Side-chain substitutions in a minibinder against a Death-on-curing family protein

The site on this Death-on-curing family protein from Verrucomicrobiota posed a mixed chemical problem. Its helices presented leucines and alanines among glutamates and arginines, so a binder had to cover nonpolar surface while accommodating nearby charges.

Target sequence: MSEPIFLSFAEVQTLHVLSLQRYGGLHGIRDQGGVESAVEQPKNTFYYGGGDLFDVAAAYAFHIAQAQAFLDGNKRTGLAAALAFLERNNLVALYEWEELYRVMIEIAERRCGKEALAEIFRAAFPTGSGLLE

Starting minibinder, 74 residues: KLSDEEYLELMSELFNDPEYKKKLEEIKEADKKDPEELKKKEDEFYEFLKEKLKDKPGLWFVVTAAKQIFTMPR

Predicted starting complex, target first:
């Protein structure tokens, strides 16, 4: 069947650079292995974890933000990666930004799991939208 | 398909393009003024990216990336 169109390492890094160009912050990678893992873990969510596309998107946000692999912009980069993944897979919606950013803070501070973010994404679409045909 | 290395090299060329830098500054200036001007400058930026990258379809993710990043609150 069809498969998600995942993000590459270069694409995640491009999101990070764009974030810093627009909003400022320290450029650079704190942990190369952490960025690489954050790019790969969403694939495990899909292939081995039984996750739908919203679970995969939330995994991007979670692993990028929680790993703190960049010097700055980890929450913003993580959320942008989630949304870019969804858009690349034809899932575009409007969200309440305060809610999304609050959840990202909770994730970064280890008070919340990626499931909460996945449910926010999922709630923006009809039932079953995160499944590939 | 572009390798990560090739992708990042082409992104570096884009980011150093004087017109790219000018468009970013226009967005930052519009951001200080009003939301309608900001939206207009953002849309001009997305169209600039599409035109700049029209012959490089492997890089069209950059337009998606810019849209997602620039819609976020500070």
């Amino acid at each position: 069947m069809s498969e998600p169109i995942f993000l590459s390492f270069a694409e995640v890094q491009t999101l990070h650079v764009l974030s810093l160009q627009r909003y400022g912050g320290l450029h650079g990678i704190r942990d190369q292995g952490g960025v690489e893992s954050a790019v790969e873990q969403p694939k495990n969510t899909f292939y081995y974890g039984g996750g739908d596309l919203f679970d995969v998107a939330a995994a991007y946000a979670f692993h990028i933000a929680q790993a703190q692999a960049f010097l700055d912009g980890n929450k913003r980069t993580g959320l942008a990666a989630a949304l870019a993944f969804l858009e690349r897979n034809n899932l575009v919606a409007l969200y309440e930004w305060e809610e999304l950013y609050r959840v990202m803070i909770e994730i970064a501070e280890r008070r919340c799991g990626k499931e909460a973010l996945a449910e926010i994404f999922r709630a923006a679409f009809p039932t079953g939208s995160g499944l590939l045909e | 398909k572009l390798s990560d290395e090739e992708y990042l090299e082409l992104m570096s060329e884009l980011f150093n393009d004087p017109e790219y830098k000018k468009k970013l500054e226009e967005i930052k200036e519009a951001d200080k003024k009003d939301p309608e001007e900001l939206k207009k400058k953002e849309d001009e930026f997305y169209e600039f990216l599409k035109e700049k990258l029209k012959d490089k379809p492997g890089l069209w993710f950059v337009v998606t990336a810019a849209k997602q990043i620039f819609t976020m609150p500070r």

All structures and binding effects described here were computed, not measured. Each round modified the template, the best design up to that point, and substitutions always refer to the binder.

In round 1, applying Q68M+F70L+M72D was predicted to weaken binding. Met68, in binder helix 4, lost glutamine's hydrogen bond to target Glu87, and Leu70 lost a backbone bond to target Tyr23. In the binder's terminal loop, Asp72 paired with target Arg76 but left Leu79 and Ala80, possibly a poor exchange for nonpolar contact.

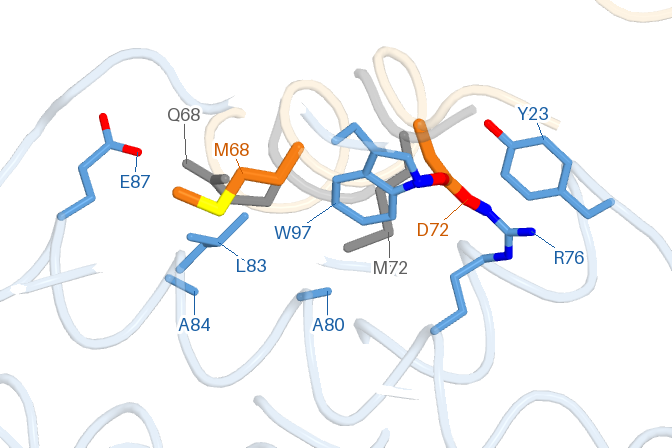
M72D and Q68M near target Arg76, Ala80 and Glu87, with old side chains gray, new ones orange and target residues blue. These views use one predicted model apiece and draw its polar contacts as dashes; the text counts only contacts that most of the models share.

In round 2, the M11V+I27E variant's predicted engagement remained about steady, and the template stood. Binder Val11 still touched target Thr14. In helix 2, Glu27 gained a salt bridge to target Arg22 as binder Asp31 lost its own, suggesting that one pairing merely replaced another.

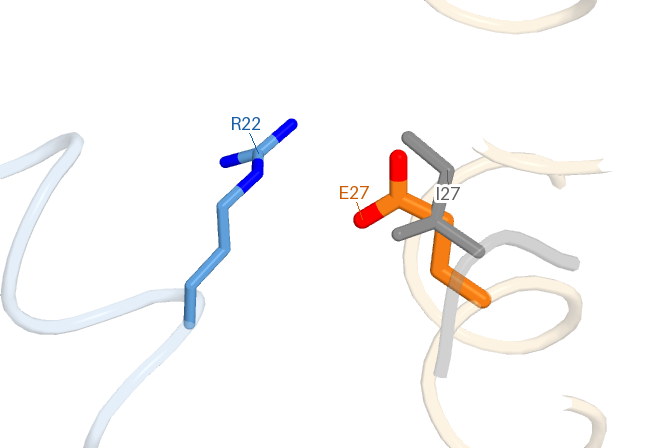
I27E beside target Arg22.

For round 3, S12E+T64L+Q68I, the predicted direction of binding was upward, and the variant became the template. Binder Ile68 gave up the hydrogen bond to target Glu87 but reached Ala80 alongside Leu83 and Ala84, a patch that plausibly suited an aliphatic side chain. Binder Leu64 shifted from target Ala84 toward Arg88, while binder Glu12 made no lasting contact.

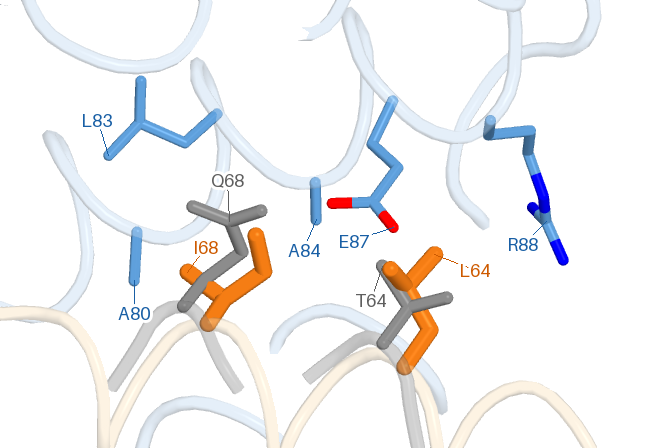
Q68I and T64L against target Ala80, Leu83, Ala84, Glu87 and Arg88.

When L24G+R74V was applied in round 4, computed binding fell sharply. Glycine removed the helix 2 side chain that had rested on target Gln21 and may have loosened that helix. Binder Val74 removed a positive charge near target Arg22 but only grazed the surface.

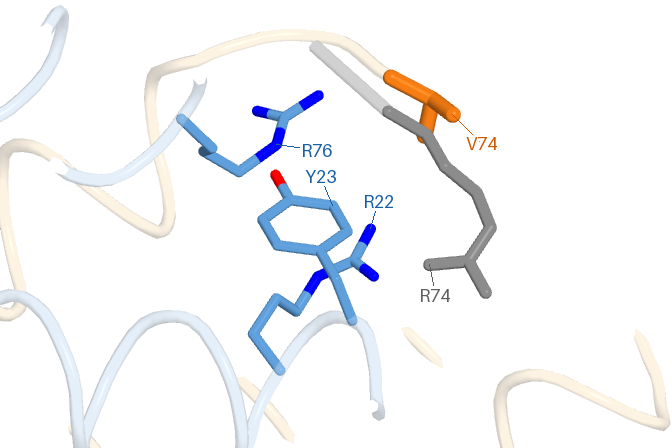
R74V near target Arg22, Tyr23 and Arg76.

Modelled engagement of the round 5 variant, F15N+M72Y+R74V, stayed roughly level, leaving the template unchanged. In helix 1, Asn15 traded phenylalanine's packing for a hydrogen bond to target Gln21. Binder Tyr72 moved toward target Tyr95 and Leu100, and binder Val74 settled against target Arg76, Trp97 and Tyr101, perhaps offsetting the lost backbone bonds of binder Pro73. Tolerance of R74V here cast suspicion on L24G in the preceding round.

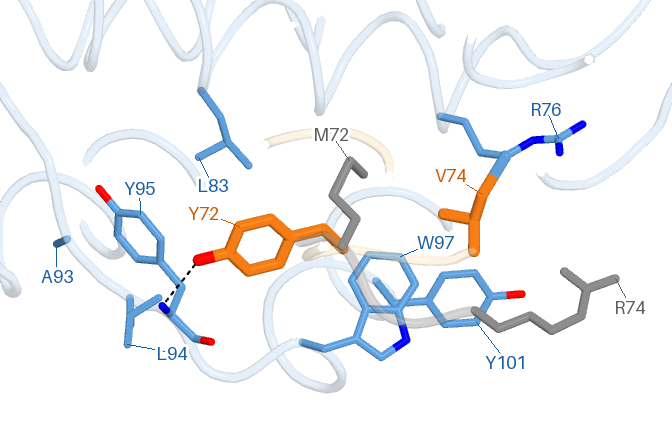
M72Y and R74V among target Arg76, Leu83, Tyr95, Trp97 and Tyr101.

For round 6, F61Y+F70Q+M72I, the binding prediction pointed steeply downward. In helix 4, Tyr61 bonded to the backbone of target Glu11 but left Leu7 and Arg88, while binder Gln70 replaced packing against target Arg22 with a hydrogen bond. Binder Ile72 stayed on nonpolar surface but lost the backbone bond to target Tyr23. The new polar contacts apparently did not compensate.

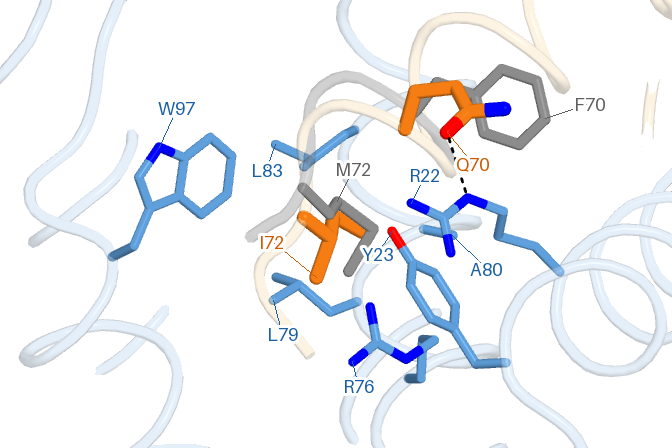
M72I and F70Q near target Arg22, Tyr23, Arg76 and Trp97.

Applying E42M+A65P in round 7 greatly reduced predicted binding. Met42, in binder helix 3, forfeited a salt bridge to target Arg22. Binder Ala65 had faced target Leu15, whereas proline faced Ala80, Leu83 and Ala84. Lacking a backbone hydrogen-bond donor, proline may have distorted helix 4.

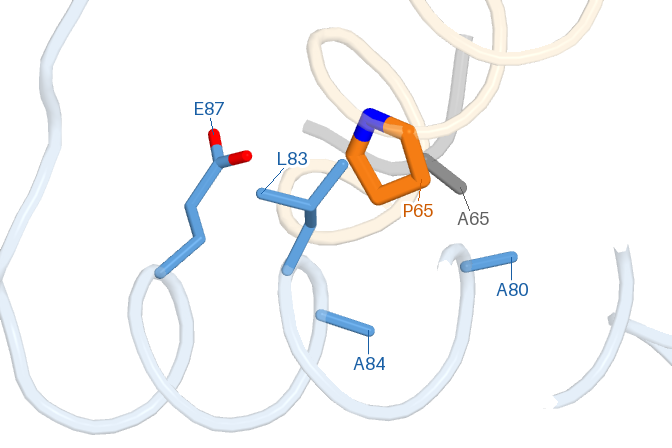
A65P near target Ala80, Leu83 and Ala84, with the old binder overlaid on the new pose.

In round 8, the F15Y+E42W+F61N variant's engagement was predicted to change little, and it was not adopted. Binder Tyr15 touched only target Val17, and binder Trp42 lost the bridge to target Arg22. Binder Asn61 left target Leu7, Leu15 and Ala84 but hydrogen-bonded to Glu11. That bond and new backbone bonds to target Arg22 may have balanced the losses.

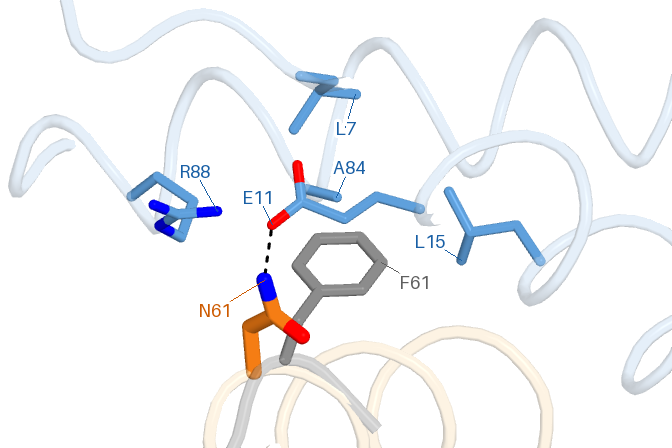
F61N among target Leu7, Glu11, Leu15, Ala84 and Arg88.

For round 9, Y7K+F15L, the computed direction of binding was downward. Both substitutions removed aromatic rings from helix 1, plausibly covering less of the opposing helix. Binder Lys7 kept target Ala10 but lost Glu11, and binder Leu15 kept target Val17 but lost Leu18 and Gln21.

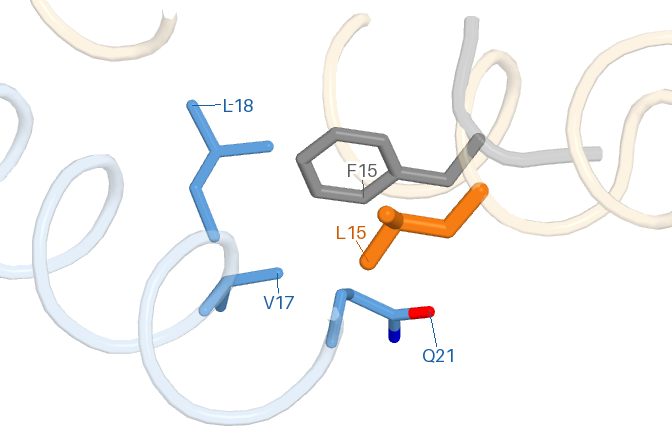
F15L beside target Val17, Leu18 and Gln21.

With Y20F+M72K applied in round 10, expected binding dropped markedly. Phe20, in binder helix 2, lacked the hydroxyl that had bonded to target Gln21. Binder Lys72 abandoned methionine's place on target Leu79, Ala80 and Trp97, pairing with Glu98 but approaching the like charge of Arg22. Either change could have been costly.

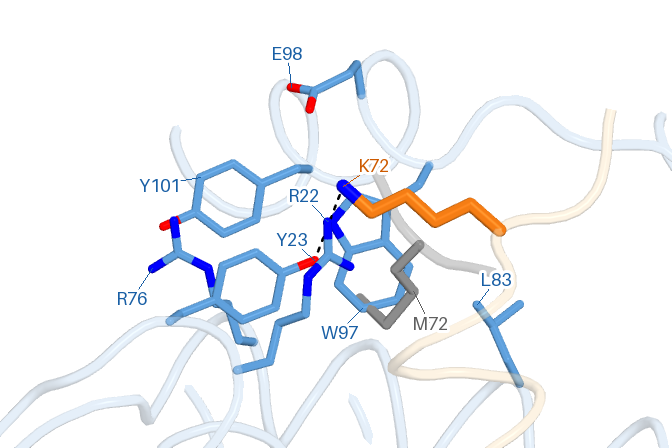
M72K near target Arg22, Trp97 and Glu98.

Predicted engagement of the round 11 variant, F61H+I69L, faded severely. Binder His61 only brushed target Glu11, relinquishing phenylalanine's broad packing without the hydrogen bond that asparagine had made. Binder Leu69 kept its target neighbors Leu15, Leu18 and Ser19 and added others, making position 61 the likelier, though unproven, cause.

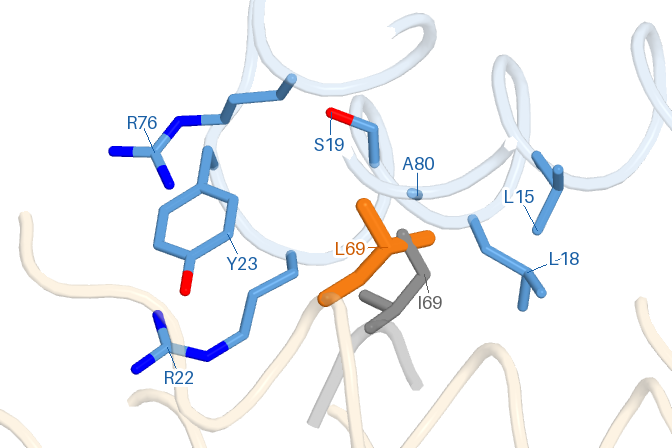
I69L among target Leu15, Leu18, Ser19, Tyr23, Arg76 and Ala80.

For round 12, E5K+D43E+T71R, the binding prediction pointed upward, and this design became the template. Binder Thr71, at the end of helix 4, had scarcely reached target Trp97. Arginine lay against that ring and formed a salt bridge with target Glu87. This was the most evident explanation, since binder Lys5 and Glu43 made no persistent contact, although it was not tested separately.

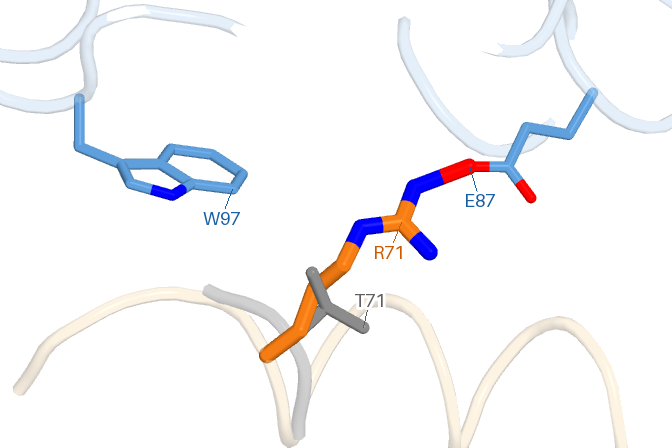
T71R beside target Glu87 and Trp97.

Applying Y7L+L8K+R71G in round 13 lowered modelled binding. Binder Leu7 preserved tyrosine's contacts, but Lys8 lost leucine's hold on target Ala10 and Gln13. Binder Gly71 gave up target Glu87 and Trp97, so helices 1 and 4 may both have contributed.

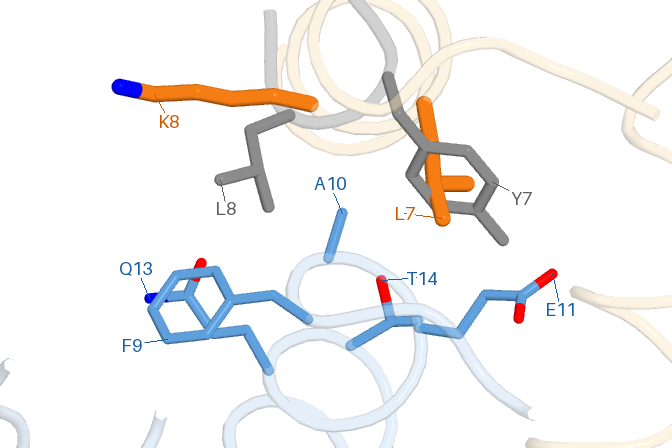
Y7L and L8K near target Ala10, Glu11 and Gln13.

In round 14, the F15Y+I68V variant's predicted engagement intensified, and it replaced the template. Binder Tyr15 touched target Val17 and Gln21 but not Leu18. The smaller binder Val68 retained target Ala80, Leu83 and Ala84 while leaving Glu87. Helix 4 may have seated more closely, since binder Leu64 now reached target Ala84 and binder Met72 reached target Leu83.

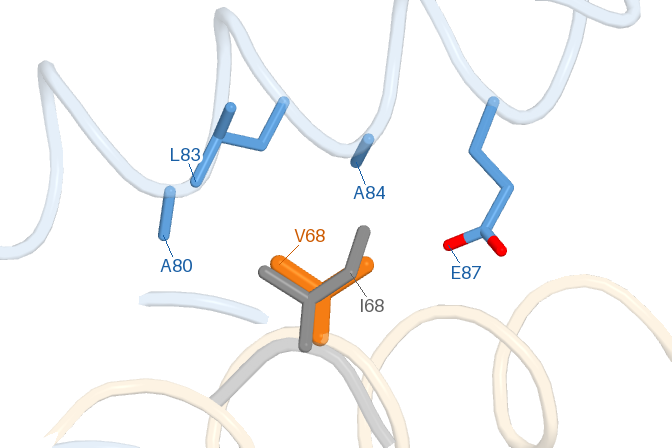
I68V against target Ala80, Leu83, Ala84 and Glu87.

For round 15, Y7W+L64T, the expected direction of binding was downward. Binder Trp7 added a hydrogen bond to target Thr14, but binder Thr64 kept only target Glu87, losing Ala84 and Arg88. Leucine's longer nonpolar side chain probably spanned this surface better.

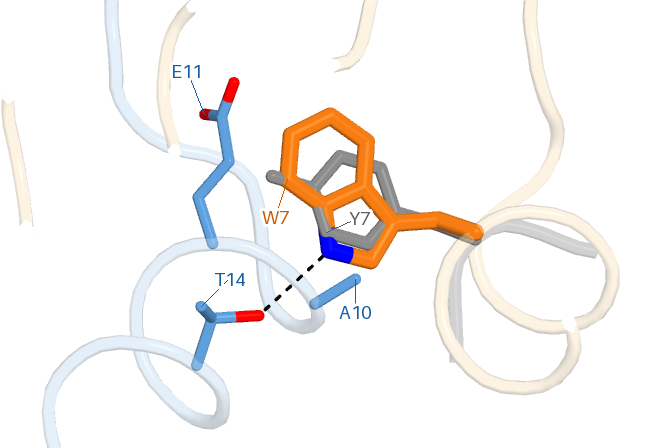
Y7W beside target Ala10, Glu11 and Thr14.

When D4R+V62L+R71E was applied in round 16, predicted binding fell steeply. Binder Arg4 exchanged a bond to the backbone of target Ala10 for a salt bridge with Glu36, and binder Leu62 gained contact with target Leu18. Binder Glu71 lost the pairing with target Glu87, whose charge it would tend to repel.

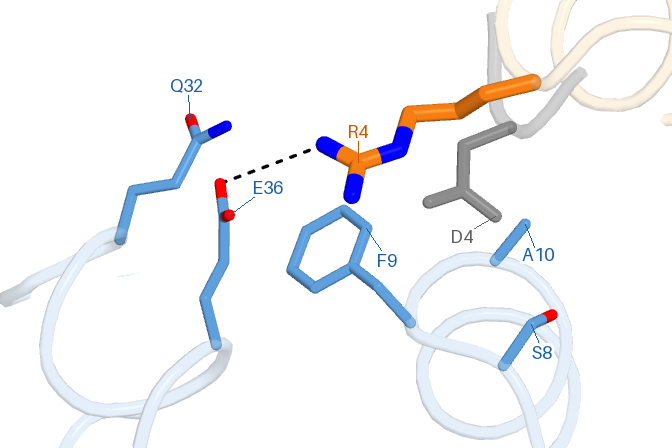
D4R near target Phe9, Ala10 and Glu36.

Computed engagement of the round 17 variant, L64F+A66L+V68I, weakened. Binder Phe64 kept leucine's partners, binder Leu66 pressed against target Leu18, and binder Ile68 regained target Glu87. These contacts did not explain the decline, although all the substitutions added bulk to helix 4.

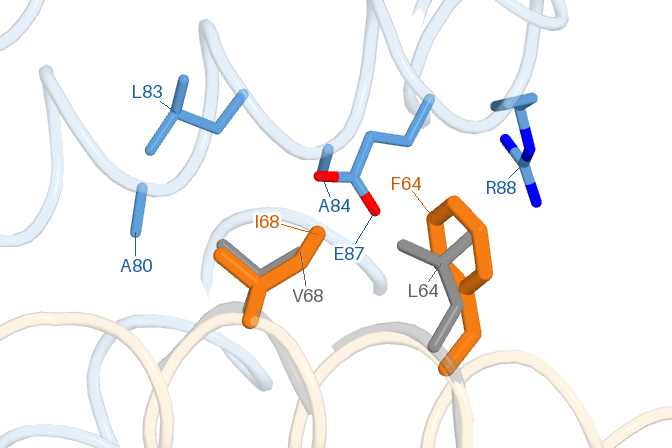
V68I and L64F against target Ala80, Leu83, Ala84, Glu87 and Arg88.

For round 18, A66R+P73V, the binding prediction pointed sharply downward. Binder Arg66 only skimmed target Leu18 and Arg22. Binder Val73 made a backbone bond to target Tyr23 but lost proline's backbone bonds to Arg76 and Tyr101 and its contact with Trp97. Proline's rigidity may have held the loop in position.

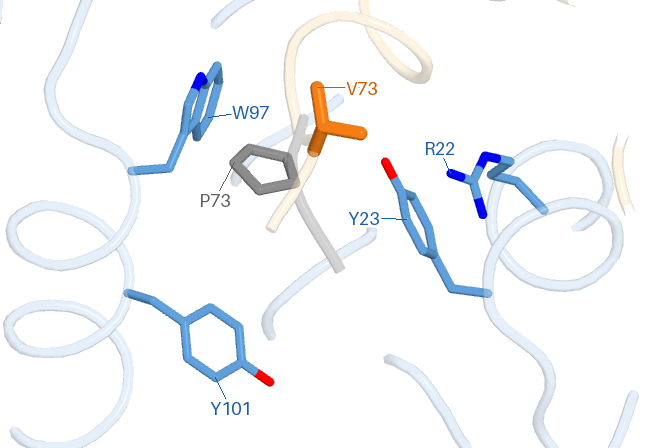
P73V near target Arg22, Tyr23, Trp97 and Tyr101.

The best design overall came from round 14 and differed from the start by E5K+S12E+F15Y+D43E+T64L+Q68V+T71R. It was predicted to bind far better than the starting design, with a confidently modelled interface.

Final sequence: KLSDKEYLELMEELYNDPEYKKKLEEIKEADKKDPEELKKKEEEFYEFLKEKLKDKPGLWFVVLAAKVIFRMPR

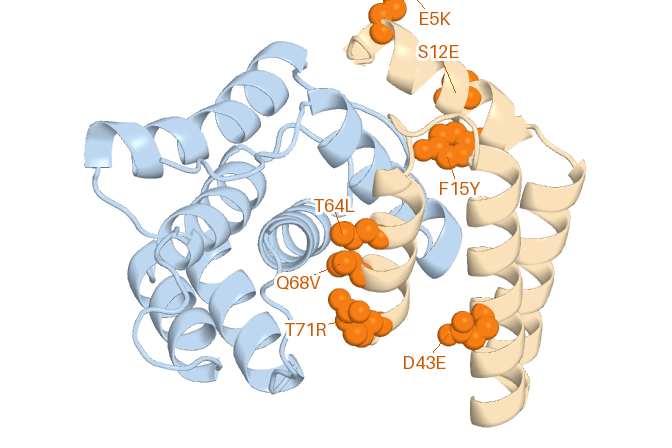
The final complex, with the target pale blue, the binder pale orange and side chains that differ from the start as orange spheres.

Because substitutions were always combined, preferences at single positions remained inferences. The predictions favored a largely nonpolar face on binder helix 4, with a compact valine at 68 over target Ala80, Leu83 and Ala84, leucine at 64, and arginine at 71 to pair with target Glu87. Binder Phe61, Ala65 and Ile69 covered target Leu15, while binder Met72 and Pro73 held the loop against target Trp97. Elsewhere, the favored binder kept Asp4, Tyr7 and Leu8 around target Ala10, placed tyrosines at 15 and 20 and leucine at 24 against target Gln21, and offered aspartate at 31 to target Arg22. Positions 15, 61 and 72 tolerated some alternatives when new contacts accompanied them. The predictions disfavored designs with a charge at 72, glycine or glutamate at 71, glycine at 24, proline at 65, replacement of binder Tyr7 or Pro73, or added bulk across 64, 66 and 68.